# Exploring a nanobody interface with ThiS

The starting design is a 126-residue nanobody modelled against ThiS, a thiamine biosynthesis protein from Bacillaceae. Every structure and binding effect here is computed, and however believable, none is measured.

Target sequence: MMIQLNGRKITVDNGITTVQKLLEAYQLDNRIVIVEKNKEIIDKSNYTDEQLQENDVVELVHFVGGG

Starting nanobody: QVQLQESGGGLVMTGGSLRLSCAVSGRTSDNGVDAWFRQAPGKEREFVSGMLIRARTTYSADSVKDRFTISRDKTKNTVYLQMNSLKPEDTAVYYCAAAKELRSLNLERESDYDYWGQGTQVTVSS

Backbone model:
């Protein structure tokens, strides 16, 4: 499955079907992040239910350092 | 400790295919990234394709994404670059690289990679 992540087209493995699994793949599931999918902010309580689909546009904003 | 050795380079005609291999030894975790870079004569080294080792998520530069595919054989600890529809501009020394951990969402940054192979020459003739 191909999605756009932070402006770059990437291929995700077939098991990466939700926002939660995408964050786990990038080791961000334990970090403070803002997730936007197709211009909608996805609340953390919905990460496990929010499905990824072909050509979804996802933006991840995460804080590094003193933030 | 991590050592990388490329192989599979050579001379190929335009439109042809090659498969590069990168043997990886000494790896102790799967938290990192494997990638291919290339450097053409007179140019800076550039990113070609990369893979998150555990998640198997892949990313390729726009110039090659429809033609090159990165893959990995876990049992052989070998990373591959399948190069199809080769063009003269693909002529370069190809390097495999490895990062011990994912340091950013952008896999293209050379400075994030801890280990590098010595390179294998790919020459595409017209």
């Amino acid at each position: 499955m191909m999605i756009q992540l932070n402006g770059r087209k990437i291929t995700v493995d077939n098991g990466i079907t939700t926002v939660q699994k995408l964050l786990e793949a990038y080791q961000l599931d334990n970090r403070i992040v803002i997730v936007e999918k197709n211009k909608e902010i996805i609340d953390k309580s919905n990460y496990t239910d929010e499905q990824l689909q072909e050509n979804d546009v996802v933006e991840l904003v995460h804080f590094v350092g003193g933030g | 400790q991590v050592q990388l050795q490329e192989s599979g380079g050579g001379l190929v005609m335009t439109g042809g295919s090659l498969r590069l291999s990168c043997a990886v030894s000494g790896r102790t975790s799967d938290n990192g990234v494997d990638a291919w870079f290339r450097q053409a004569p007179g140019k800076e080294r550039e990113f070609v394709s990369g893979m998150l080792i555990r998640a198997r998520t892949t990313y390729s530069a726009d110039s090659v994404k429809d033609r090159f595919t990165i893959s990995r054989d876990k049992t052989k600890n070998t990373v591959y670059l399948q190069m199809n529809s080769l063009k003269p501009e693909d002529t370069a020394v190809y390097y495999c690289a490895a990062a011990k951990e994912l340091r950013s969402l952008n896999l293209e940054r050379e400075s994030d990679y801890d280990y590098w192979g010595q390179g294998t020459q790919v020459t595409v003739s017209s």

Numbering runs sequentially along each chain, not by an antibody scheme. In the nanobody's CDR2, Thr57 rests against the target's Ile10, Val12 and Tyr26, Thr58 forms a backbone hydrogen bond with Thr11, and Tyr59 lies over Arg8 and Ile10. Nearby, Arg56 makes a salt bridge with target Asp13, and Ala55 touches Ala25.

Target Tyr26, on a helix, also meets Leu52 from CDR2 and Leu102 and Leu105 from CDR3. Asn31 in CDR1 hydrogen-bonds to target Gln27, while framework Lys65 sits near the target's similarly charged Lys9.

1. Q: What does T57L do in CDR2? A: It is predicted to impair binding. Threonine fits against target Ile10, Val12 and Tyr26, but with leucine the nanobody cannot be placed reliably. The longer side chain may not suit the space.

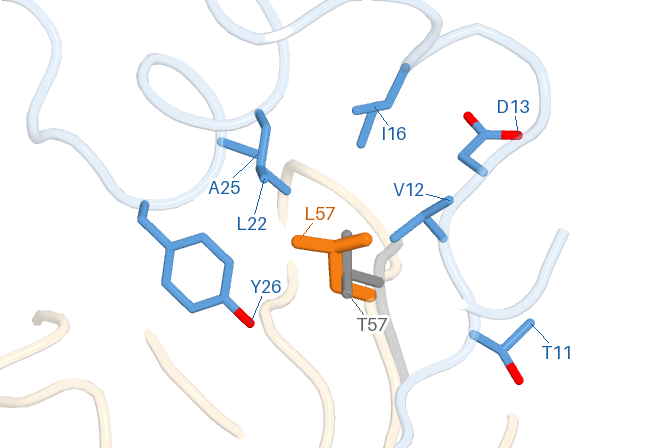
T57L near target Val12 and Tyr26, with the old side chain gray, the new one orange and target residues blue. Dashes in these pictures mark polar contacts in a single prediction; some don't hold up in repeat predictions, and the text doesn't count them.

2. Q: How does N31F fare in CDR1? A: This replacement is computed to be unfavorable. Asn31 has a backbone hydrogen bond to target Gln27, whereas the variant's position is uncertain. A bulky, nonpolar ring may be a poor match for this polar spot.

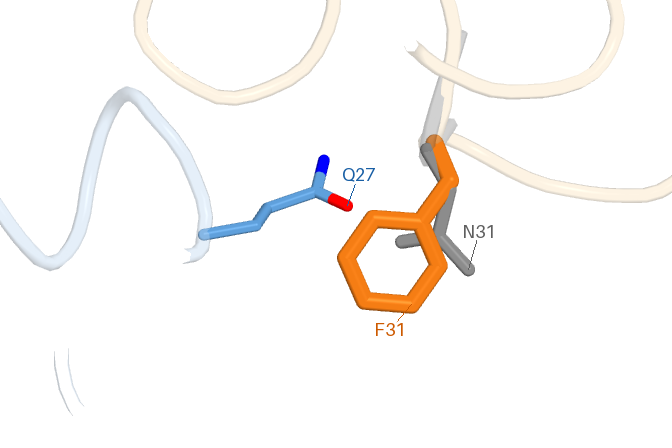
N31F beside target Gln27, with the variant laid onto the earlier design's pose.

3. Q: What about L52I in CDR2? A: The prediction is that it impairs binding. Leu52 leans on target Tyr26, and no dependable arrangement emerges with isoleucine. The two are equally large, so the position of the branch probably matters.

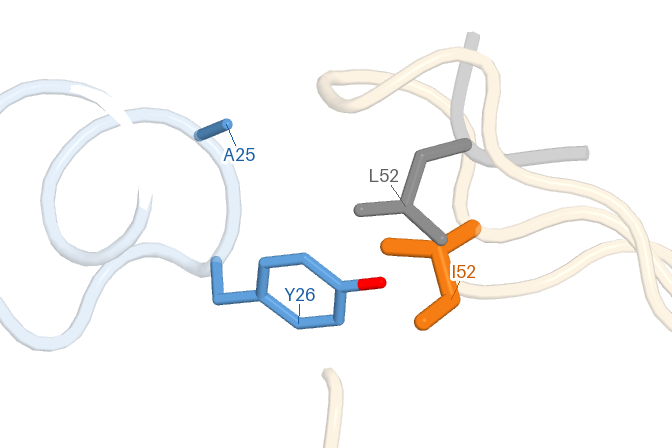
L52I near target Ala25 and Tyr26.

4. Q: What follows from L102F in CDR3? A: The computed effect is unfavorable. Leu102 also contacts target Tyr26. Aromatic rings can stack, but this variant has no trustworthy placement, perhaps because the ring needs more room.

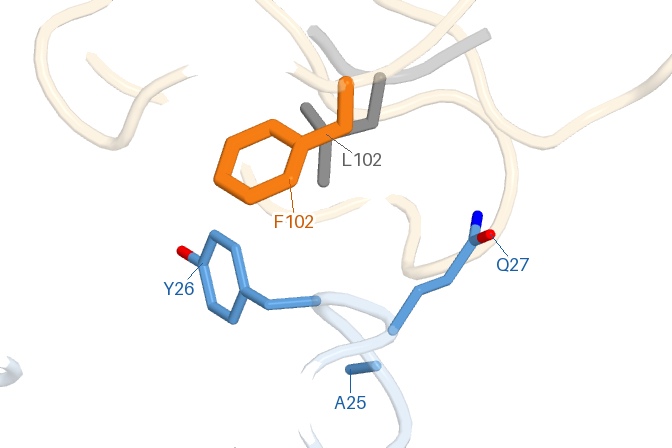
L102F with target Ala25, Tyr26 and Gln27.

5. Q: How does L105I compare? A: It is predicted to impair binding, so the starting design remains the running best. Leu105 in CDR3 touches target Tyr26 and Leu60. The variant's contacts are too uncertain to read, but hydrophobicity alone seems insufficient here.

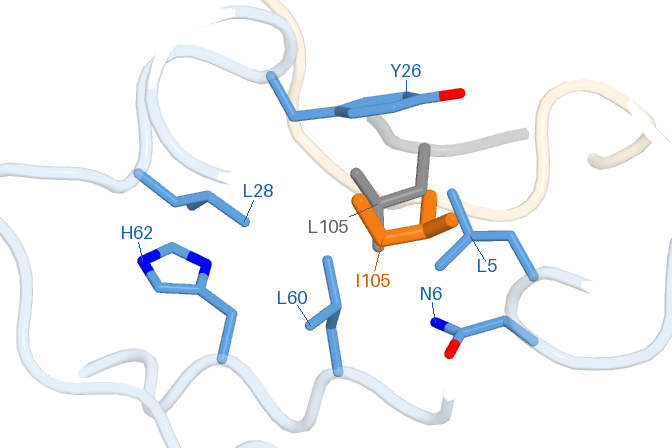
L105I among target residues including Tyr26, Leu28 and Leu60.

6. Q: What happens with T57V? A: This replacement is predicted to improve binding and is carried forward. Valine keeps threonine's contacts with target Ile10, Val12 and Tyr26, trading a hydroxyl for a methyl group. It probably matches this nonpolar patch better while avoiding leucine's extra length.

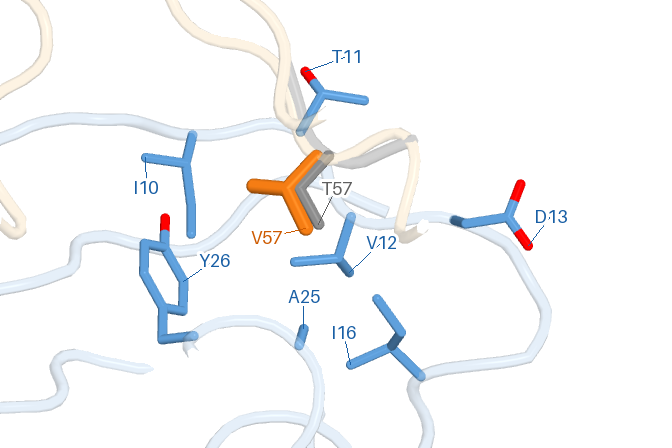
T57V among target residues including Ile10, Val12 and Tyr26.

7. Q: What does T58N do next door? A: Against the new running best, it is computed to be unfavorable. Both residues hydrogen-bond to target Thr11, backbone to backbone, so the contacts do not explain the difference. Threonine's beta branch, a fork next to the backbone, may help hold an extended shape.

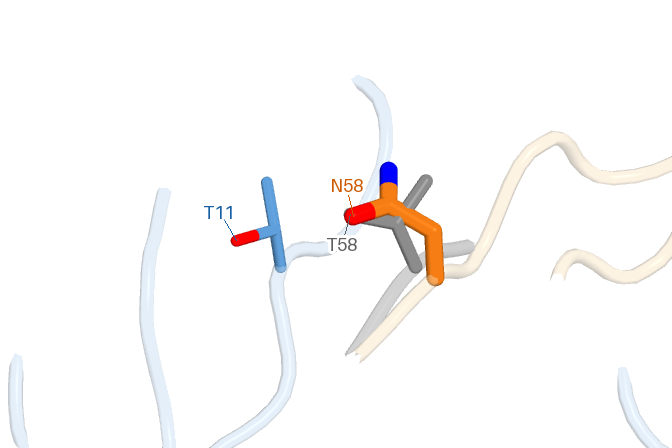
T58N beside target Thr11.

8. Q: How does E108Q fare in CDR3? A: It is predicted to impair binding severely. In the running best, Glu108 forms a salt bridge with target Arg8. Glutamine is similar in size but neutral, and the variant lacks a reliable placement, suggesting that the charge matters.

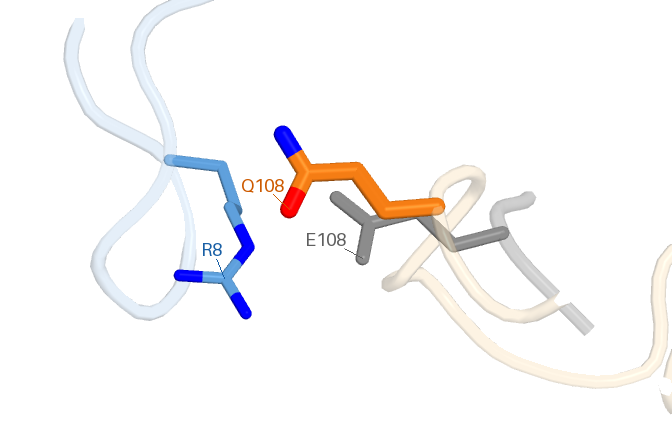
E108Q near target Arg8.

9. Q: What is the effect of Y59Q in CDR2? A: It is computed to be favorable and joins Val57 in the running best. Glutamine lies against target Arg8 and Ile10, just as tyrosine does. Those contacts leave the gain unexplained, though a slimmer, flexible polar side chain may fit more easily beside arginine.

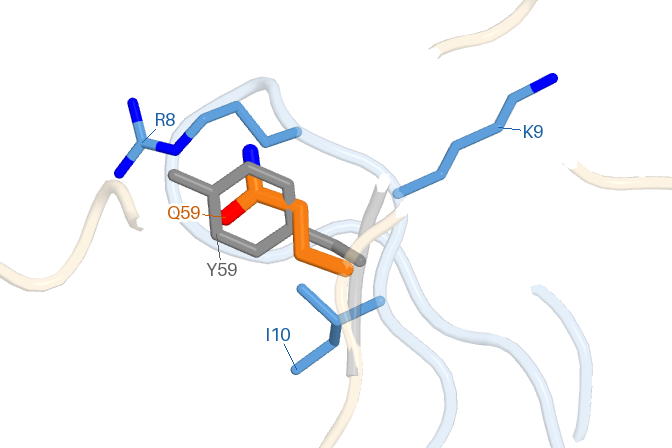
Y59Q with target Arg8, Lys9 and Ile10.

10. Q: What comes of N106Y in CDR3? A: Binding is predicted to improve, and the replacement is kept. Asn106 touches target Arg8. Tyrosine retains that contact and reaches target Asn6, both resting against it and hydrogen-bonding to it. These additions plausibly outweigh the loss of close packing between binder Arg56 and target Asp13.

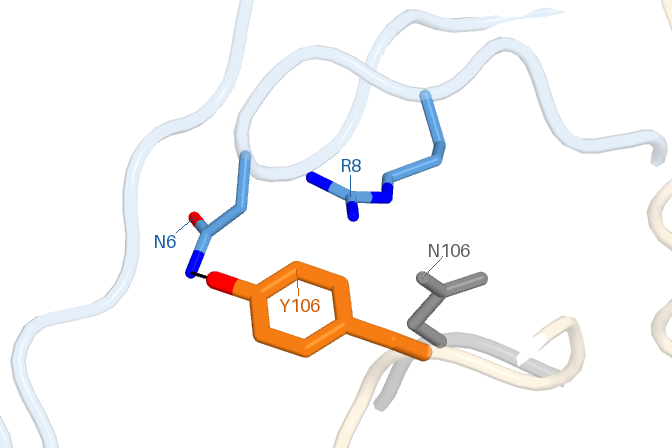
N106Y with target Asn6 and Arg8.

11. Q: What does E108Y do? A: The computed result is strongly unfavorable. Tyrosine lies against target Arg8 but cannot form glutamate's salt bridge, and binder Tyr106 loses its hydrogen bond to Asn6. New packing of binder Leu52 against Ala25 and Arg56 against Asp13 apparently cannot compensate.

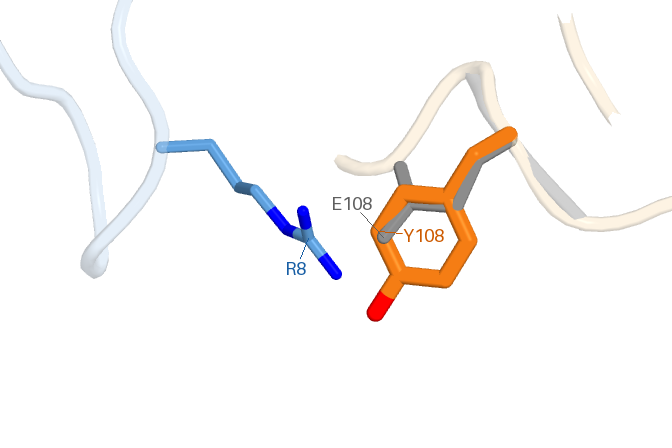
E108Y beside target Arg8.

12. Q: How does E108Q fare with Gln59 and Tyr106 in place? A: Again, it is predicted to impair binding severely. The salt bridge gives way to a glancing contact with target Arg8, and the changes elsewhere match those with E108Y, including the lost bond to Asn6. Both neutral replacements point to a need for negative charge.

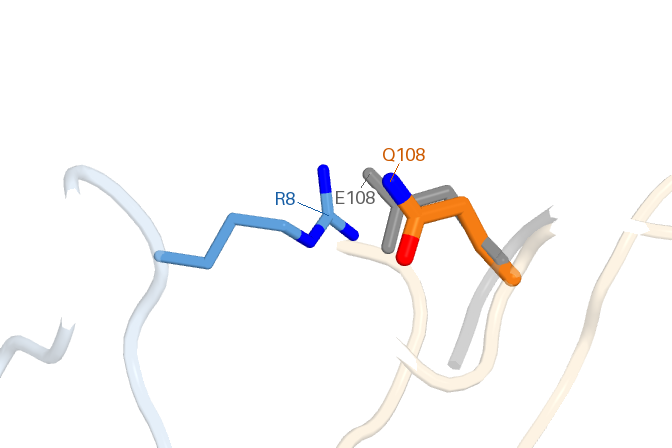
E108Q beside target Arg8.

13. Q: What about Y106D? A: This variant is computed to be unfavorable. Aspartate still touches target Arg8 and adds a salt bridge to it, while binder Arg56 regains its packing against Asp13. However, the contacts with target Asn6 disappear. Reaching Asn6 may be worth more than offering Arg8 another acidic partner.

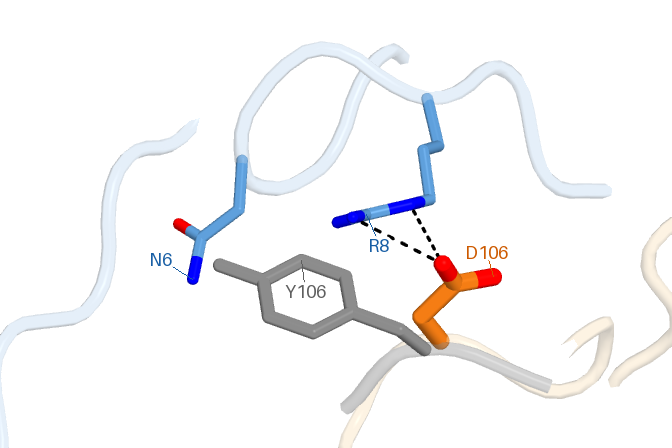
Y106D with target Asn6 and Arg8.

14. Q: What happens with T58I? A: Predicted binding is essentially unchanged, and the running best keeps threonine. The backbone bond to target Thr11 persists, and binder Arg56 gains packing against Asp13. Isoleucine shares threonine's beta branch while asparagine lacks it, which fits the idea that shape matters more here than the hydroxyl.

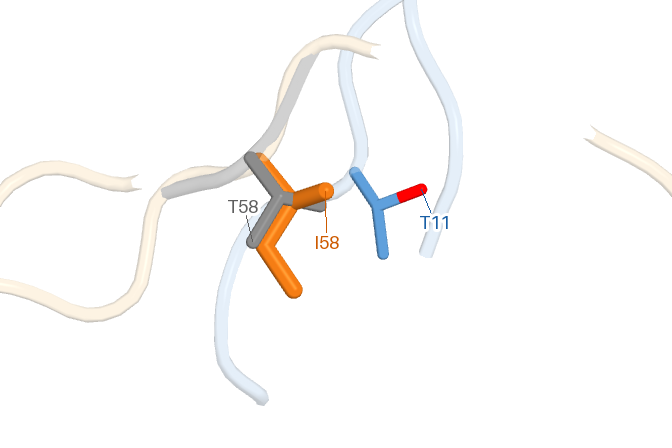
T58I beside target Thr11.

15. Q: How does Q59W compare? A: It is computed to be highly unfavorable. Tryptophan keeps glutamine's contact with target Arg8 but loses Ile10, and binder Tyr106 parts from Asn6 altogether. The large ring seems to shift the interface, at a cost not repaid by new contacts from binder Leu52, Arg56 and Leu105 to target Ala25, Asp13 and Asn6, respectively.

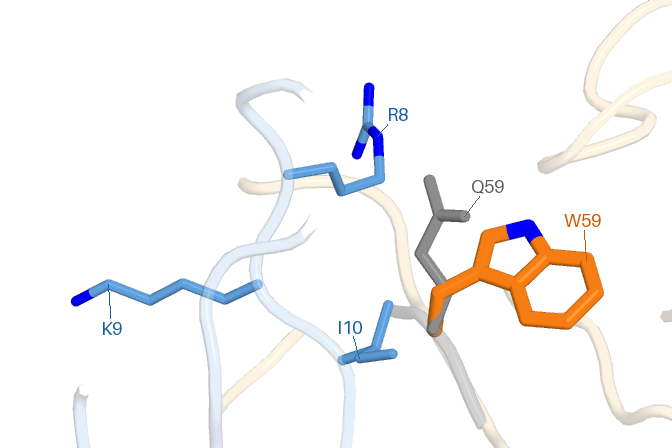
Q59W with target Arg8, Lys9 and Ile10.

16. Q: What does R56N do in CDR2? A: Its computed effect is about neutral, so arginine stays. In place of the salt bridge to target Asp13, asparagine nestles against that residue, making a backbone-to-backbone hydrogen bond along with further hydrogen bonding. The two arrangements appear to be a roughly even trade.

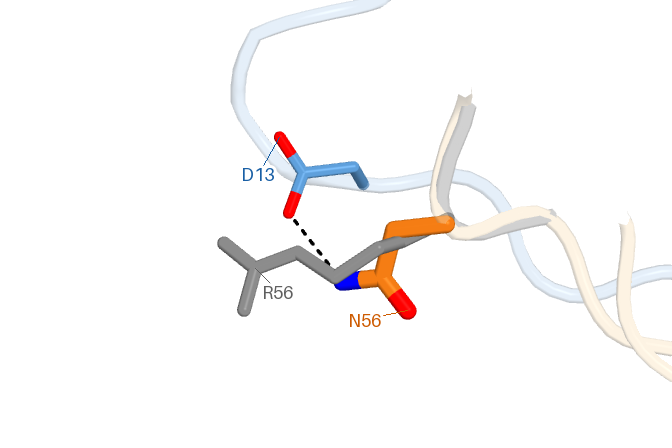
R56N beside target Asp13.

The best design overall carries T57V, Y59Q and N106Y. Together they are predicted to improve binding greatly over the start, although confidence in the modelled interface is only moderate.

Final nanobody: QVQLQESGGGLVMTGGSLRLSCAVSGRTSDNGVDAWFRQAPGKEREFVSGMLIRARVTQSADSVKDRFTISRDKTKNTVYLQMNSLKPEDTAVYYCAAAKELRSLYLERESDYDYWGQGTQVTVSS

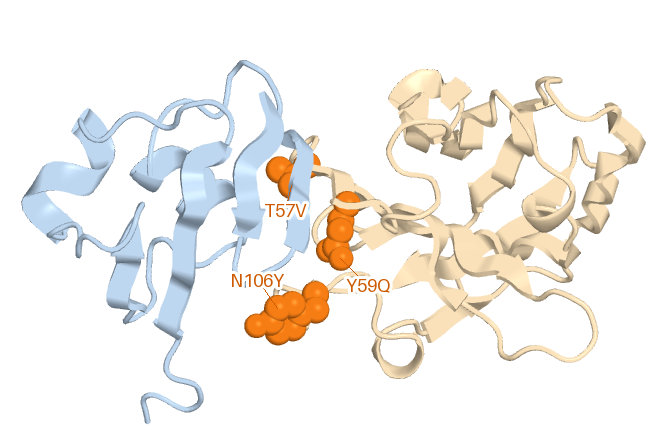
The whole final complex, with the target pale blue, the binder pale orange and the side chains changed by T57V, Y59Q and N106Y shown as orange spheres.

So what does ThiS want from a binder? At its Ile10, Val12 and Tyr26 patch, the predictions favor closely fitted nonpolar side chains: a compact valine at binder position 57 and leucines at 52, 102 and 105. Around target Arg8 and Asn6, they favor a negative charge at 108, a tyrosine that can reach and hydrogen-bond from 106, and glutamine over either aromatic residue tried at 59.

There is more latitude along the backbone pairing, where beta-branched threonine and isoleucine fare alike at binder position 58, as do arginine and asparagine at 56. The predictions argue most strongly against neutralizing Glu108 or putting tryptophan at 59. They also disfavor phenylalanine at 31 or 102, isoleucine at 52 or 105, leucine at 57, asparagine at 58 and aspartate at 106.